# Editing a nanobody against a VRR-NUC domain-containing protein

The target was a VRR-NUC domain-containing protein from Sphingomonadaceae.

Target sequence: MAELEAEIEDDVVAWAVLRGWLVRKMVYPGRRGCPDRWFFKAGRLVIIEFKRAITGRLSGNQGRERKRFAEAGWTVHVVDDRDTACMLLEGKPYVRD

Starting nanobody, numbered sequentially along the chain: QVQLVESGGGSVQAGGSLRLSCAASGTISSSFYLGWFRQAPGKEREGVAALSVRRGTTYYADSVKGRFTVSLDNAKNTVYLQMNSLKPEDTALYYCAAFDISAIGGGIGEILWYWGQGTQVTVSA

Modelled complex:
């Protein structure tokens, strides 16, 4: 059974916070499509949009903004599982206890 | 607001055990994480363990995995850190923390933090 994207996002954020990442949930004033979570540590920035694997779908605003970020040289990673996110952040899989 | 009060710190020899307690007062919504951070002299504060209030899932730093266990007693609104097989490297000031990663104030995605005063753990060789 597929997990809710909010549960995956929450798990990854807590995982990152414990490892010293500065994590922000971002919104634009008066504009749509802001990528969900921005992760900062030691001069690195990793931008992640959390989505369910089955749909794999960004909204039109999110898709357009992801393209704009890419044109500016920044990847907005679209992620639907904990392991992929943790690999992006630190090169390690997510480990549940 | 949330208030956190730690207890249970002390001195122990290597290989020993201690249990830290953190009593939480005030309103803790299910979106909060409750956890433990530590700071050794001359080092930066680092995360040790946390659990999700809503799901009960737990998170551990690699250096303590298998030795430390975080748990929550909902009836007492108290989070515990059971520390086994203690090493001198575990010597630090241990802080209880509550943090809410889903808090959004006025469209700004800030993590909301509450901290305890800290309790000292000293592990002698």
């Amino acid at each position: 059974m597929a997990e809710l994207e909010a549960e995956i996002e929450d798990d990854v954020v807590a995982w990152a916070v414990l490892r010293g990442w500065l994590v922000r949930k971002m919104v634009y004033p008066g504009r749509r499509g802001c990528p969900d979570r921005w992760f900062f540590k030691a001069g690195r920035l990793v931008i992640i949009e959390f989505k369910r694997a089955i749909t794999g779908r960004l909204s039109g605003n999110q898709g357009r903004e992801r393209k704009r970020f890419a044109e500016a040289g920044w990847t907005v990673h679209v992620v639907d599982d904990r392991d992929t996110a943790c690999m992006l952040l630190e090169g390690k899989p997510y480990v549940r206890d | 607001q949330v208030q956190l009060v730690e207890s249970g710190g002390g001195s122990v020899q290597a290989g020993g055990s201690l249990r830290l307690s953190c009593a939480a007062s005030g309103t803790i919504s299910s979106s909060f994480y409750l956890g433990w951070f530590r700071q050794a002299p001359g080092k930066e504060r680092e995360g040790v363990a946390a659990l999700s209030v809503r799901r009960g899932t737990t998170y551990y730093a690699d250096s303590v995995k298998g030795r430390f266990t975080v748990s929550l007693d909902n009836a007492k609104n108290t989070v515990y850190l059971q520390m086994n097989s203690l090493k001198p490297e575990d010597t630090a000031l241990y802080y209880c923390a509550a943090f809410d990663i889903s808090a959004i104030g006025g469209g700004i995605g800030e993590i909301l933090w509450y901290w305890g005063q800290g309790t000292q753990v000293t592990v002698s060789a």

All structures and binding effects described here were computed rather than measured.

## 1. Arg54Ala/Gly107Val/Glu110Gln

In the starting nanobody, Arg54 of CDR2 formed a salt bridge with target Asp10, while Gly107 and Glu110 of CDR3 grazed target Val27 and Arg24, respectively. With Arg54Ala/Gly107Val/Glu110Gln, the binder was predicted to grip the target worse, and the starting design remained the baseline. The variant could not be placed reliably. Losing the salt bridge or restricting the loop at the glycine may have contributed, but the edits were not separated.

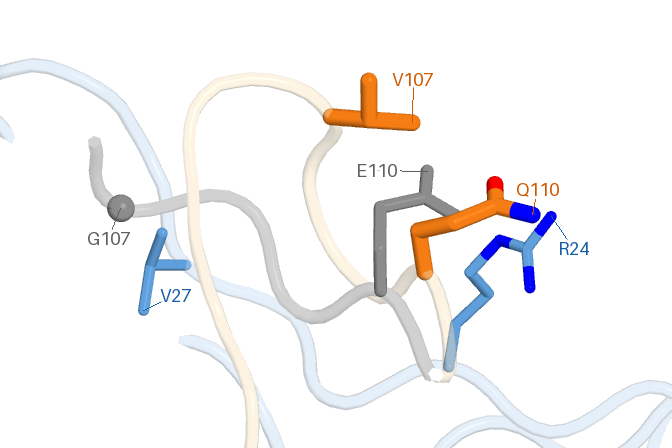
Gly107Val and Glu110Gln near target Arg24 and Val27, with the variant laid onto the earlier pose, old side chains in gray, new ones in orange and target residues in blue. Only one of the repeated predictions is pictured each time, with dashes for its possible hydrogen bonds; the description keeps to bonds found in a majority of the models.

## 2. Arg55Tyr/Ile104Arg/Gly107Pro

Binder Arg55, in CDR2, lay against target Glu7 and paired with Asp11. In CDR3, Ile104 rested on target Lys25 and Gly107 brushed Val27. With all three edits in place, the binder was predicted to underperform the baseline. No dependable binding mode emerged. The variant took a positive charge away from an acidic patch, put one near a lysine and stiffened the loop, any of which could have hurt.

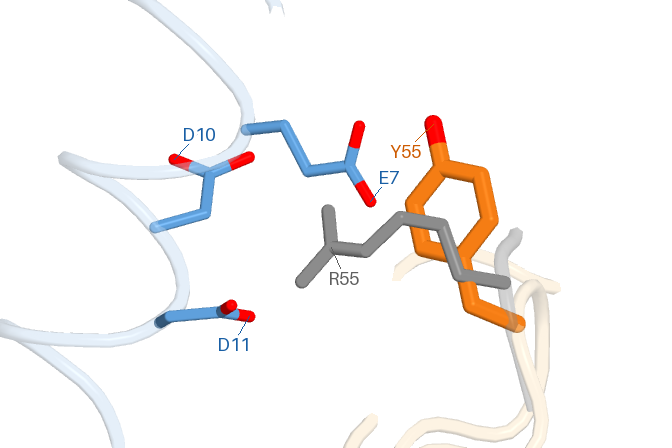
Arg55Tyr with target Glu7, Asp10 and Asp11.

## 3. Tyr33Ala

Binder Tyr33, in CDR1, hydrogen-bonded to the backbone of target Asp10 and covered Asp10 and Ala14. After Tyr33Ala, the modelled complex held about as well as before, and the baseline was unchanged.

The alanine made no lasting contact, and the nanobody shifted. Its CDR3 lost hydrogen bonds to target Lys25 and Arg37, but binder Arg55 reached target Glu3, and binder Ile101 and Ile104 met target Ala14 and Val13, respectively. The rearrangement probably compensated for the missing ring.

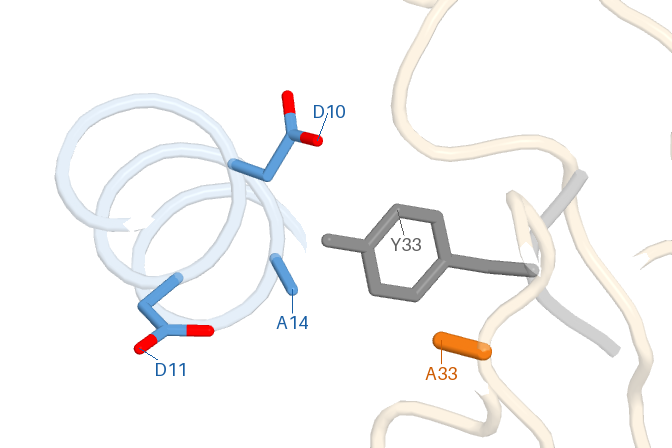
Tyr33Ala with target Asp10, Asp11 and Ala14.

## 4. Tyr59Ser

Binder Tyr59, in CDR2, hydrogen-bonded to target Asp11 and lay against Asp11, Ala14, Trp15 and Tyr94. Variant Tyr59Ser had higher predicted affinity than the baseline and replaced it.

The serine only skimmed target Trp15, Leu18 and Arg19. Framework Phe37 of the binder now reached target Leu18, although binder Ile101 lost its hydrogen bond to target Arg37 and binder Asp62 came near target Glu90. These contacts do not readily explain the gain. Perhaps the tyrosine, with its hydroxyl tied to Asp11, had held the nanobody in a less favorable position.

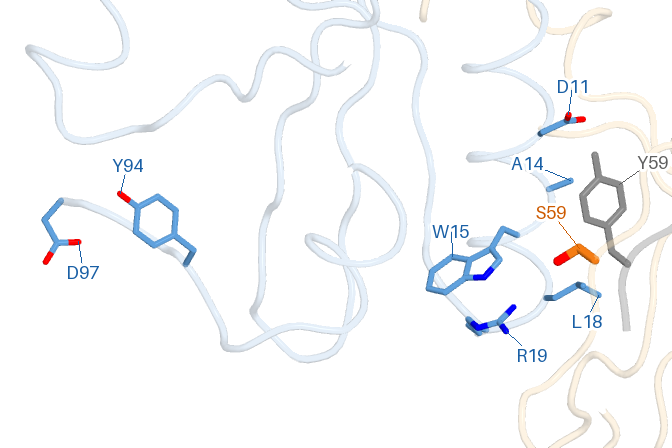
Tyr59Ser with target Asp11, Ala14, Trp15, Leu18, Arg19, Tyr94 and Asp97.

## 5. Tyr33Lys

In the new baseline, binder Tyr33 hydrogen-bonded to the backbone at target Asp10 and Asp11 and to the Asp11 side chain, while covering Asp10 and Ala14. With Tyr33Lys, the binder was predicted to grip far worse, and the edit was dropped. Its position on the target became uncertain. Despite the nearby acids, a flexible, charged chain probably fitted poorly where a ring had covered the helix. Alanine had been tolerated, but on a different baseline and with a shift in pose.

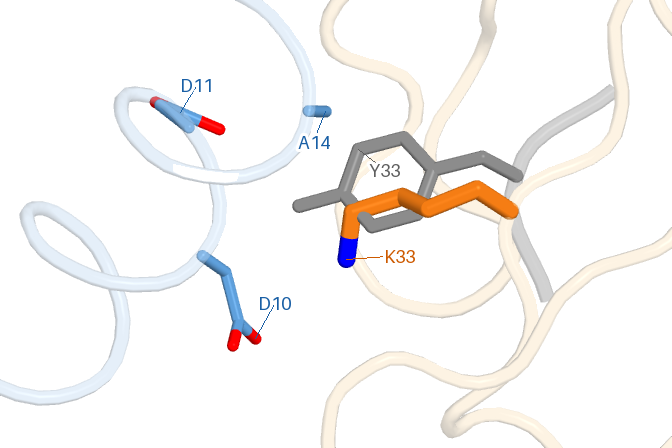
Tyr33Lys with target Asp10, Asp11 and Ala14.

## 6. Arg55His

Binder Arg55 touched target Glu7 and formed a salt bridge with Asp11, though it also sat near the positive Arg82. With Arg55His in place, the binder was predicted to fall short of the baseline.

Histidine kept only the Glu7 contact, and binder Tyr33 lost a hydrogen bond to target Asp11. New contacts from binder Ile101 to target Arg37 and from binder Ala103 to target Lys25 did not compensate. Histidine is shorter and mostly neutral, suggesting that this site benefits from arginine's reach and charge.

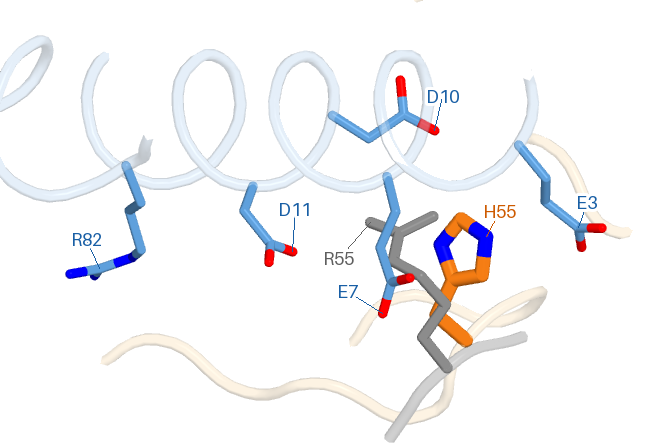
Arg55His with target Glu3, Glu7, Asp10, Asp11 and Arg82.

## 7. Thr57Pro

Binder Thr57, in CDR2, made a hydrogen bond to target Asp11. Owing to Thr57Pro, the complex was predicted to weaken, so the baseline stood. The variant had no well-defined placement. Proline removes the hydroxyl, but it also constrains the backbone and lacks an amide hydrogen, so distortion of CDR2 is a plausible cause.

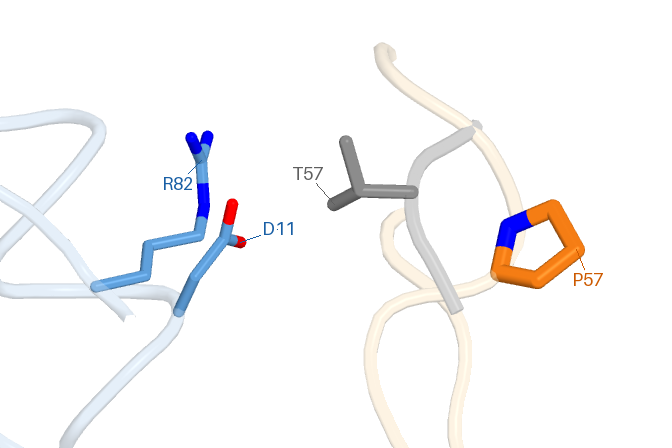
Thr57Pro near target Asp11 and Arg82, with the variant laid onto the earlier pose.

## 8. Thr57Trp

This edit replaced the same binder threonine, the hydrogen-bond partner of target Asp11. Variant Thr57Trp showed higher predicted affinity and became the baseline.

The indole spread across target Asp11, Trp15 and Arg82. Binder Arg54 and Arg55 both gained salt bridges to target Glu7, while binder Asp62 lost its bridge to target Arg19. A broad aromatic face suits neighboring tryptophan and arginine side chains, and the added packing and ion pairs probably outweighed the polar contacts given up.

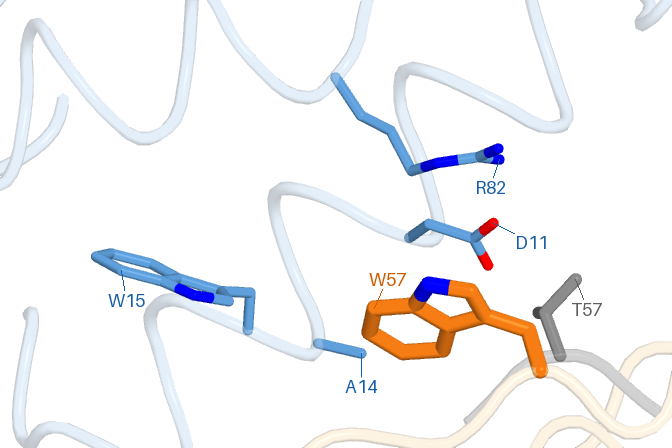
Thr57Trp with target Asp11, Ala14, Trp15 and Arg82.

## 9. Gly105Arg

Binder Gly105, in CDR3, had no consistent contact with the target. With Gly105Arg, the binder was predicted to hold the target less well, and the edit was not kept.

The arginine lay against target Asp10 and formed a salt bridge with it. Binder Ile104 gained a backbone hydrogen bond to target Arg37, and binder Ile111 reached target Val17. However, binder Tyr33 lost its packing against target Asp10, as did binder Arg54 against target Glu7. In this setting, the new ion pair seems to have displaced more useful contacts.

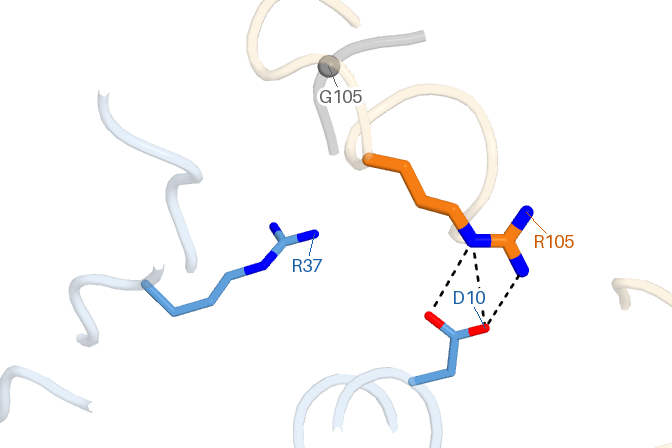
Gly105Arg with target Asp10 and Arg37.

## 10. Ile101Tyr/Gly106Arg/Ile108Thr

Within CDR3, binder Ile101 sat against target Asp10, Val13 and Ala14, whereas Gly106 and Ile108 made no lasting contact. With Ile101Tyr/Gly106Arg/Ile108Thr in place, the binder was predicted to trail the baseline.

Tyr101 kept target Val13 and added packing and a hydrogen bond with Arg37, but left Asp10 and Ala14. Binder Arg106 paired with target Asp10, and Thr108 stayed clear. Packing was also lost between binder Arg54 and target Glu7, and between binder Phe99 and target Val17. Poorer coverage of the helix may explain the result, though no single edit can be blamed.

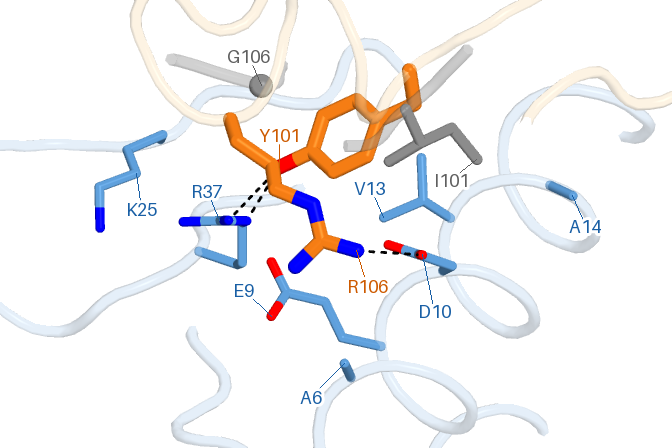
Ile101Tyr and Gly106Arg with target Ala6, Glu9, Asp10, Val13, Ala14, Lys25 and Arg37.

## 11. Phe99Ile

Binder Phe99, near the start of CDR3, rested on target Ala14 and Val17. Owing to Phe99Ile, the modelled complex weakened sharply, and phenylalanine was retained. No trustworthy arrangement was found for the variant. Both side chains are hydrophobic, so shape probably mattered: a shorter, branched chain may neither cover the helix nor support CDR3 as the flat ring did.

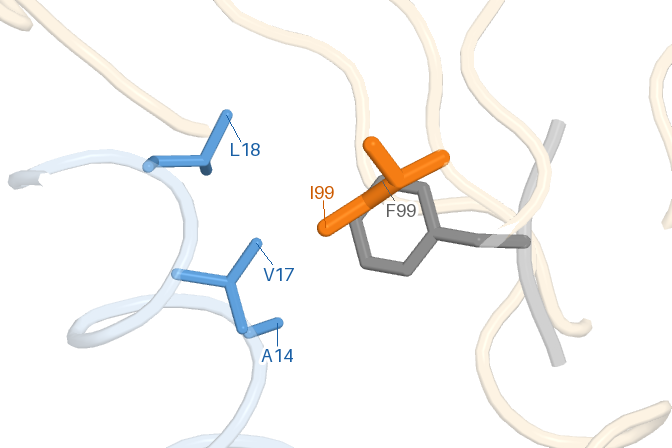
Phe99Ile with target Ala14, Val17 and Leu18.

## 12. Tyr33Asn/Gly106Phe/Ile108Met

Binder Tyr33 lay over target Asp10, Asp11 and Ala14 and hydrogen-bonded to both aspartates, while binder Gly106 and Ile108 had no regular partners. Variant Tyr33Asn/Gly106Phe/Ile108Met had much lower predicted affinity than the baseline and was discarded. Its binding mode was unresolved. Losing the tyrosine is the natural suspect, given the lysine result, but the CDR3 edits could also have changed the loop.

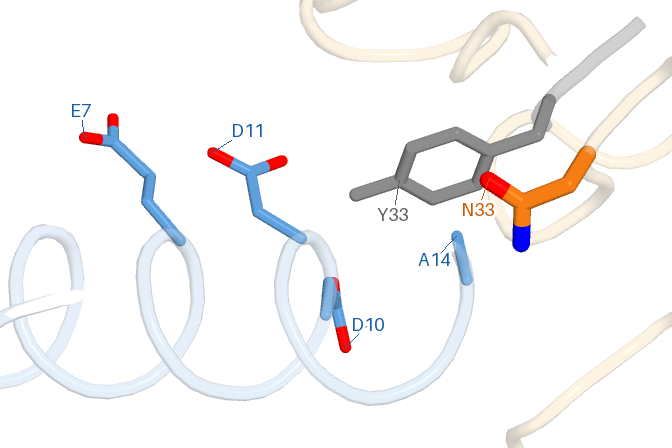
Tyr33Asn with target Glu7, Asp10, Asp11 and Ala14.

## 13. Ala50Glu/Phe99Arg/Ser102Arg

Binder Ala50, in CDR2, touched target Leu18. In CDR3, Phe99 covered target Ala14 and Val17, and Ser102 grazed Asp10. With these three edits, the binder was predicted to grip far worse, leaving the baseline as it was. The variant could not be positioned with confidence. Two of the new charges replaced residues facing nonpolar surface, where shedding their water would probably be costly, although their separate effects are unknown.

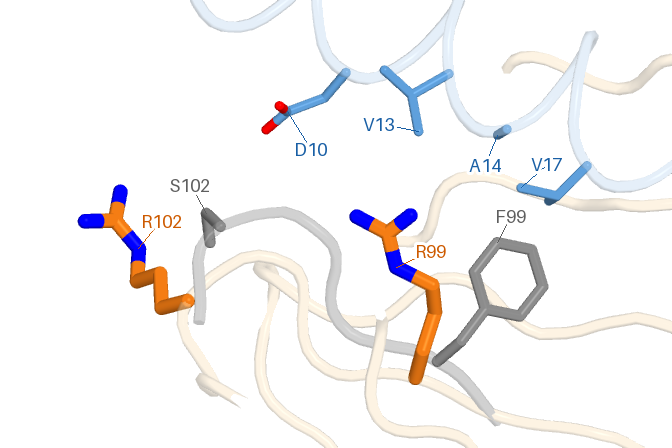
Phe99Arg and Ser102Arg near target Asp10, Val13, Ala14 and Val17, with the variant laid onto the earlier pose.

## 14. Ser102Asp

Binder Ser102 made only glancing contact with target Asp10. With Ser102Asp in place, the binder was predicted to match the baseline, which was kept. The new carboxylate sat near the like charge of target Asp10 without an evident penalty, perhaps because water screened the pair at the edge of the interface.

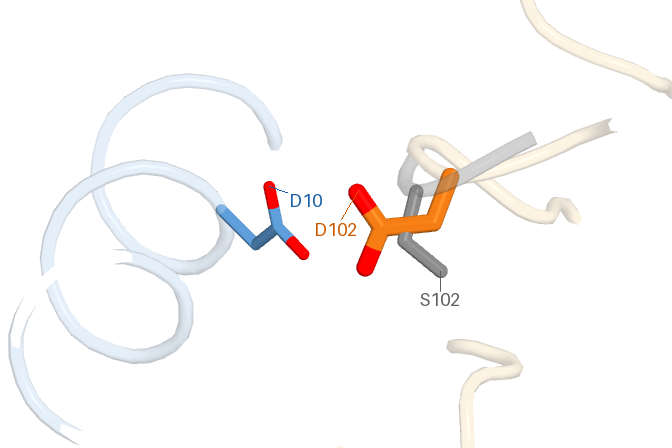
Ser102Asp with target Asp10.

## 15. Ser59Phe/Ile101Val/Ser102Asp

Binder Ser59 by now hydrogen-bonded to target Arg19. Binder Ile101 contacted target Asp10, Val13 and Ala14, and binder Ser102 brushed Asp10. Owing to Ser59Phe/Ile101Val/Ser102Asp, the complex was predicted to strengthen, and all three edits entered the baseline.

Phe59 settled against target Ala14, Trp15 and Leu18. Val101 kept the isoleucine's partners, and Asp102 again lay near target Asp10. Binder Asp62 recovered its salt bridge with target Arg19, while binder Phe99 lost target Val17.

Ser102Asp alone had been neutral, which points toward the other two edits without separating them. Phenylalanine plausibly suited this nonpolar patch because it offered a ring without the original tyrosine's hydroxyl.

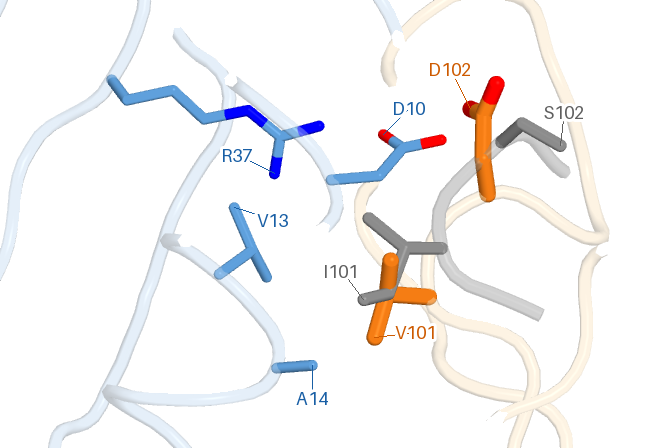
Ile101Val and Ser102Asp with target Asp10, Val13, Ala14 and Arg37.

## 16. Phe59Arg

Binder Phe59 occupied the patch formed by target Ala14, Trp15 and Leu18. Variant Phe59Arg had far lower predicted affinity than the baseline and was set aside. It adopted no reliable orientation. Arginine probably sacrificed the ring's packing while bringing a charge onto nonpolar surface, not far from target Arg19 and Arg82.

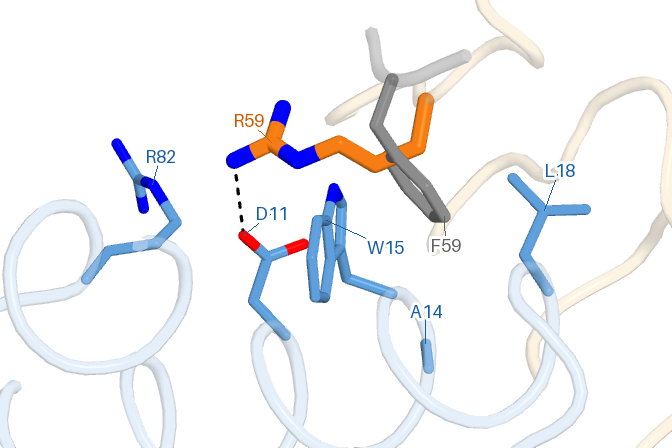
Phe59Arg with target Asp11, Ala14, Trp15, Leu18 and Arg82.

## 17. Gly105Arg

Binder Gly105 still had no persistent partner on the target. With Gly105Arg on this baseline, the binder was predicted to grip about the same, and glycine stayed. This time the arginine made no lasting contact, and the other contacts held. Its earlier cost therefore seems to have depended on its reaching target Asp10 and disturbing the residues around it.

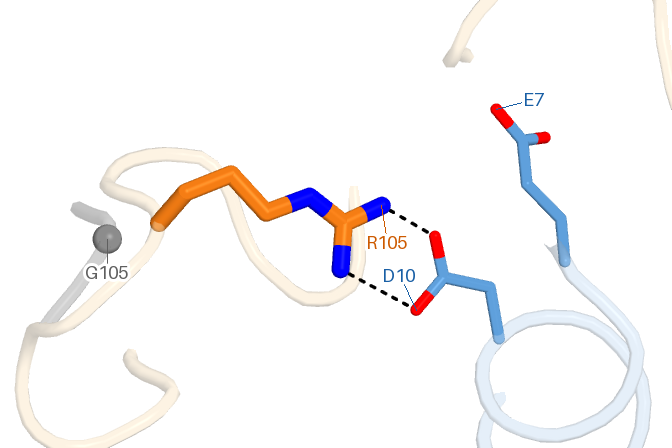
Gly105Arg with target Glu7 and Asp10.

## 18. Ile104Arg

Binder Ile104 had touched target Lys25 in the starting design but no longer engaged the target. With Ile104Arg in place, the binder was predicted to perform on a par with the baseline, and the edit was not adopted. The arginine also stayed clear, suggesting that this stretch of CDR3 now faced solvent, which readily accommodates a charge.

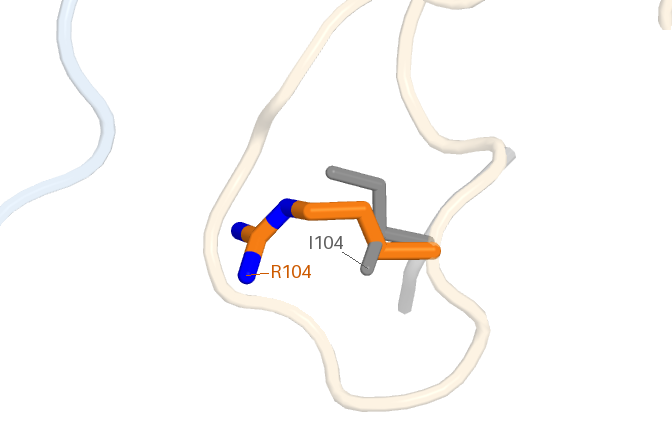
Ile104Arg, with no target residue close enough to be drawn.

## 19. Phe59Leu

Binder Phe59 lay against target Ala14, Trp15 and Leu18. Owing to Phe59Leu, the complex was predicted to weaken greatly, so the baseline kept phenylalanine.

Leucine touched the same three residues, but binder Trp57 lost its contact with target Trp15. The phenyl ring may have organized an aromatic cluster with the two tryptophans, which a hydrophobic side chain of another shape could not sustain.

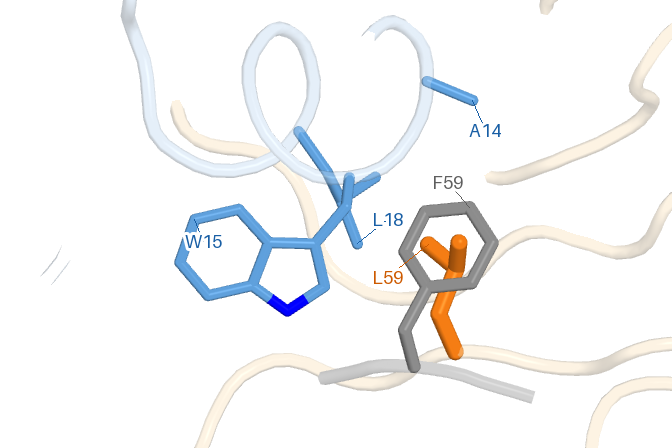
Phe59Leu with target Ala14, Trp15 and Leu18.

## The resulting design

The best design was variant 15, which differed from the start by Thr57Trp/Tyr59Phe/Ile101Val/Ser102Asp. Its predicted binding was far better than that of the starting nanobody, with moderate confidence in the modelled interface.

Final sequence: QVQLVESGGGSVQAGGSLRLSCAASGTISSSFYLGWFRQAPGKEREGVAALSVRRGWTFYADSVKGRFTVSLDNAKNTVYLQMNSLKPEDTALYYCAAFDVDAIGGGIGEILWYWGQGTQVTVSA

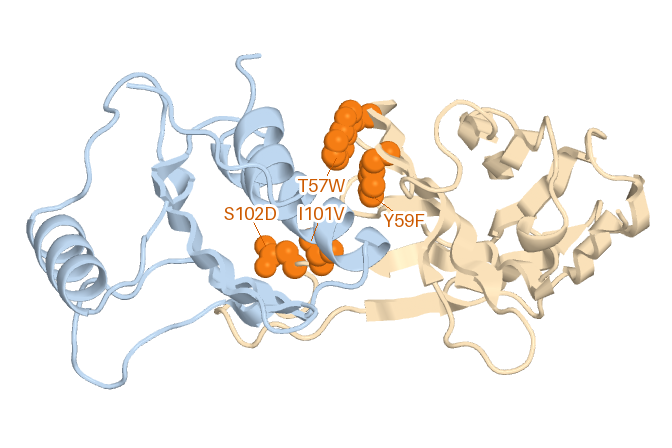
The whole final complex, with the target in pale blue, the binder in pale orange and side chains that differ from the start as orange spheres.

## What this target wants from a binder

The predictions favor aromatic coverage of the target helix around Ala14, Trp15, Val17 and Leu18. On the binder, that means tryptophan at 57, against target Trp15 and Arg82, and phenylalanine at 59 and 99. Tyrosine at 33 supplies both packing and hydrogen bonds around target Asp10 and Asp11. Valine or isoleucine at 101 fits against target Val13 and Ala14. Binder Phe37 on target Leu18, and binder Ile111 and Trp113 on target Val17, complete the modelled patch, though they were never varied.

At the acidic end of the helix, the predictions favor binder Arg55, which reached target Glu3, Glu7 and Asp11, probably helped by binder Arg54. Binder positions 102, 104 and 105 tolerated charge in some settings but gained nothing from it.

The predictions argue against aliphatic substitutes for binder Phe59 or Phe99, charges facing the nonpolar patch, lysine at 33 and proline at 57. They also give no support to adding a salt bridge to target Asp10 at the expense of packing already in place.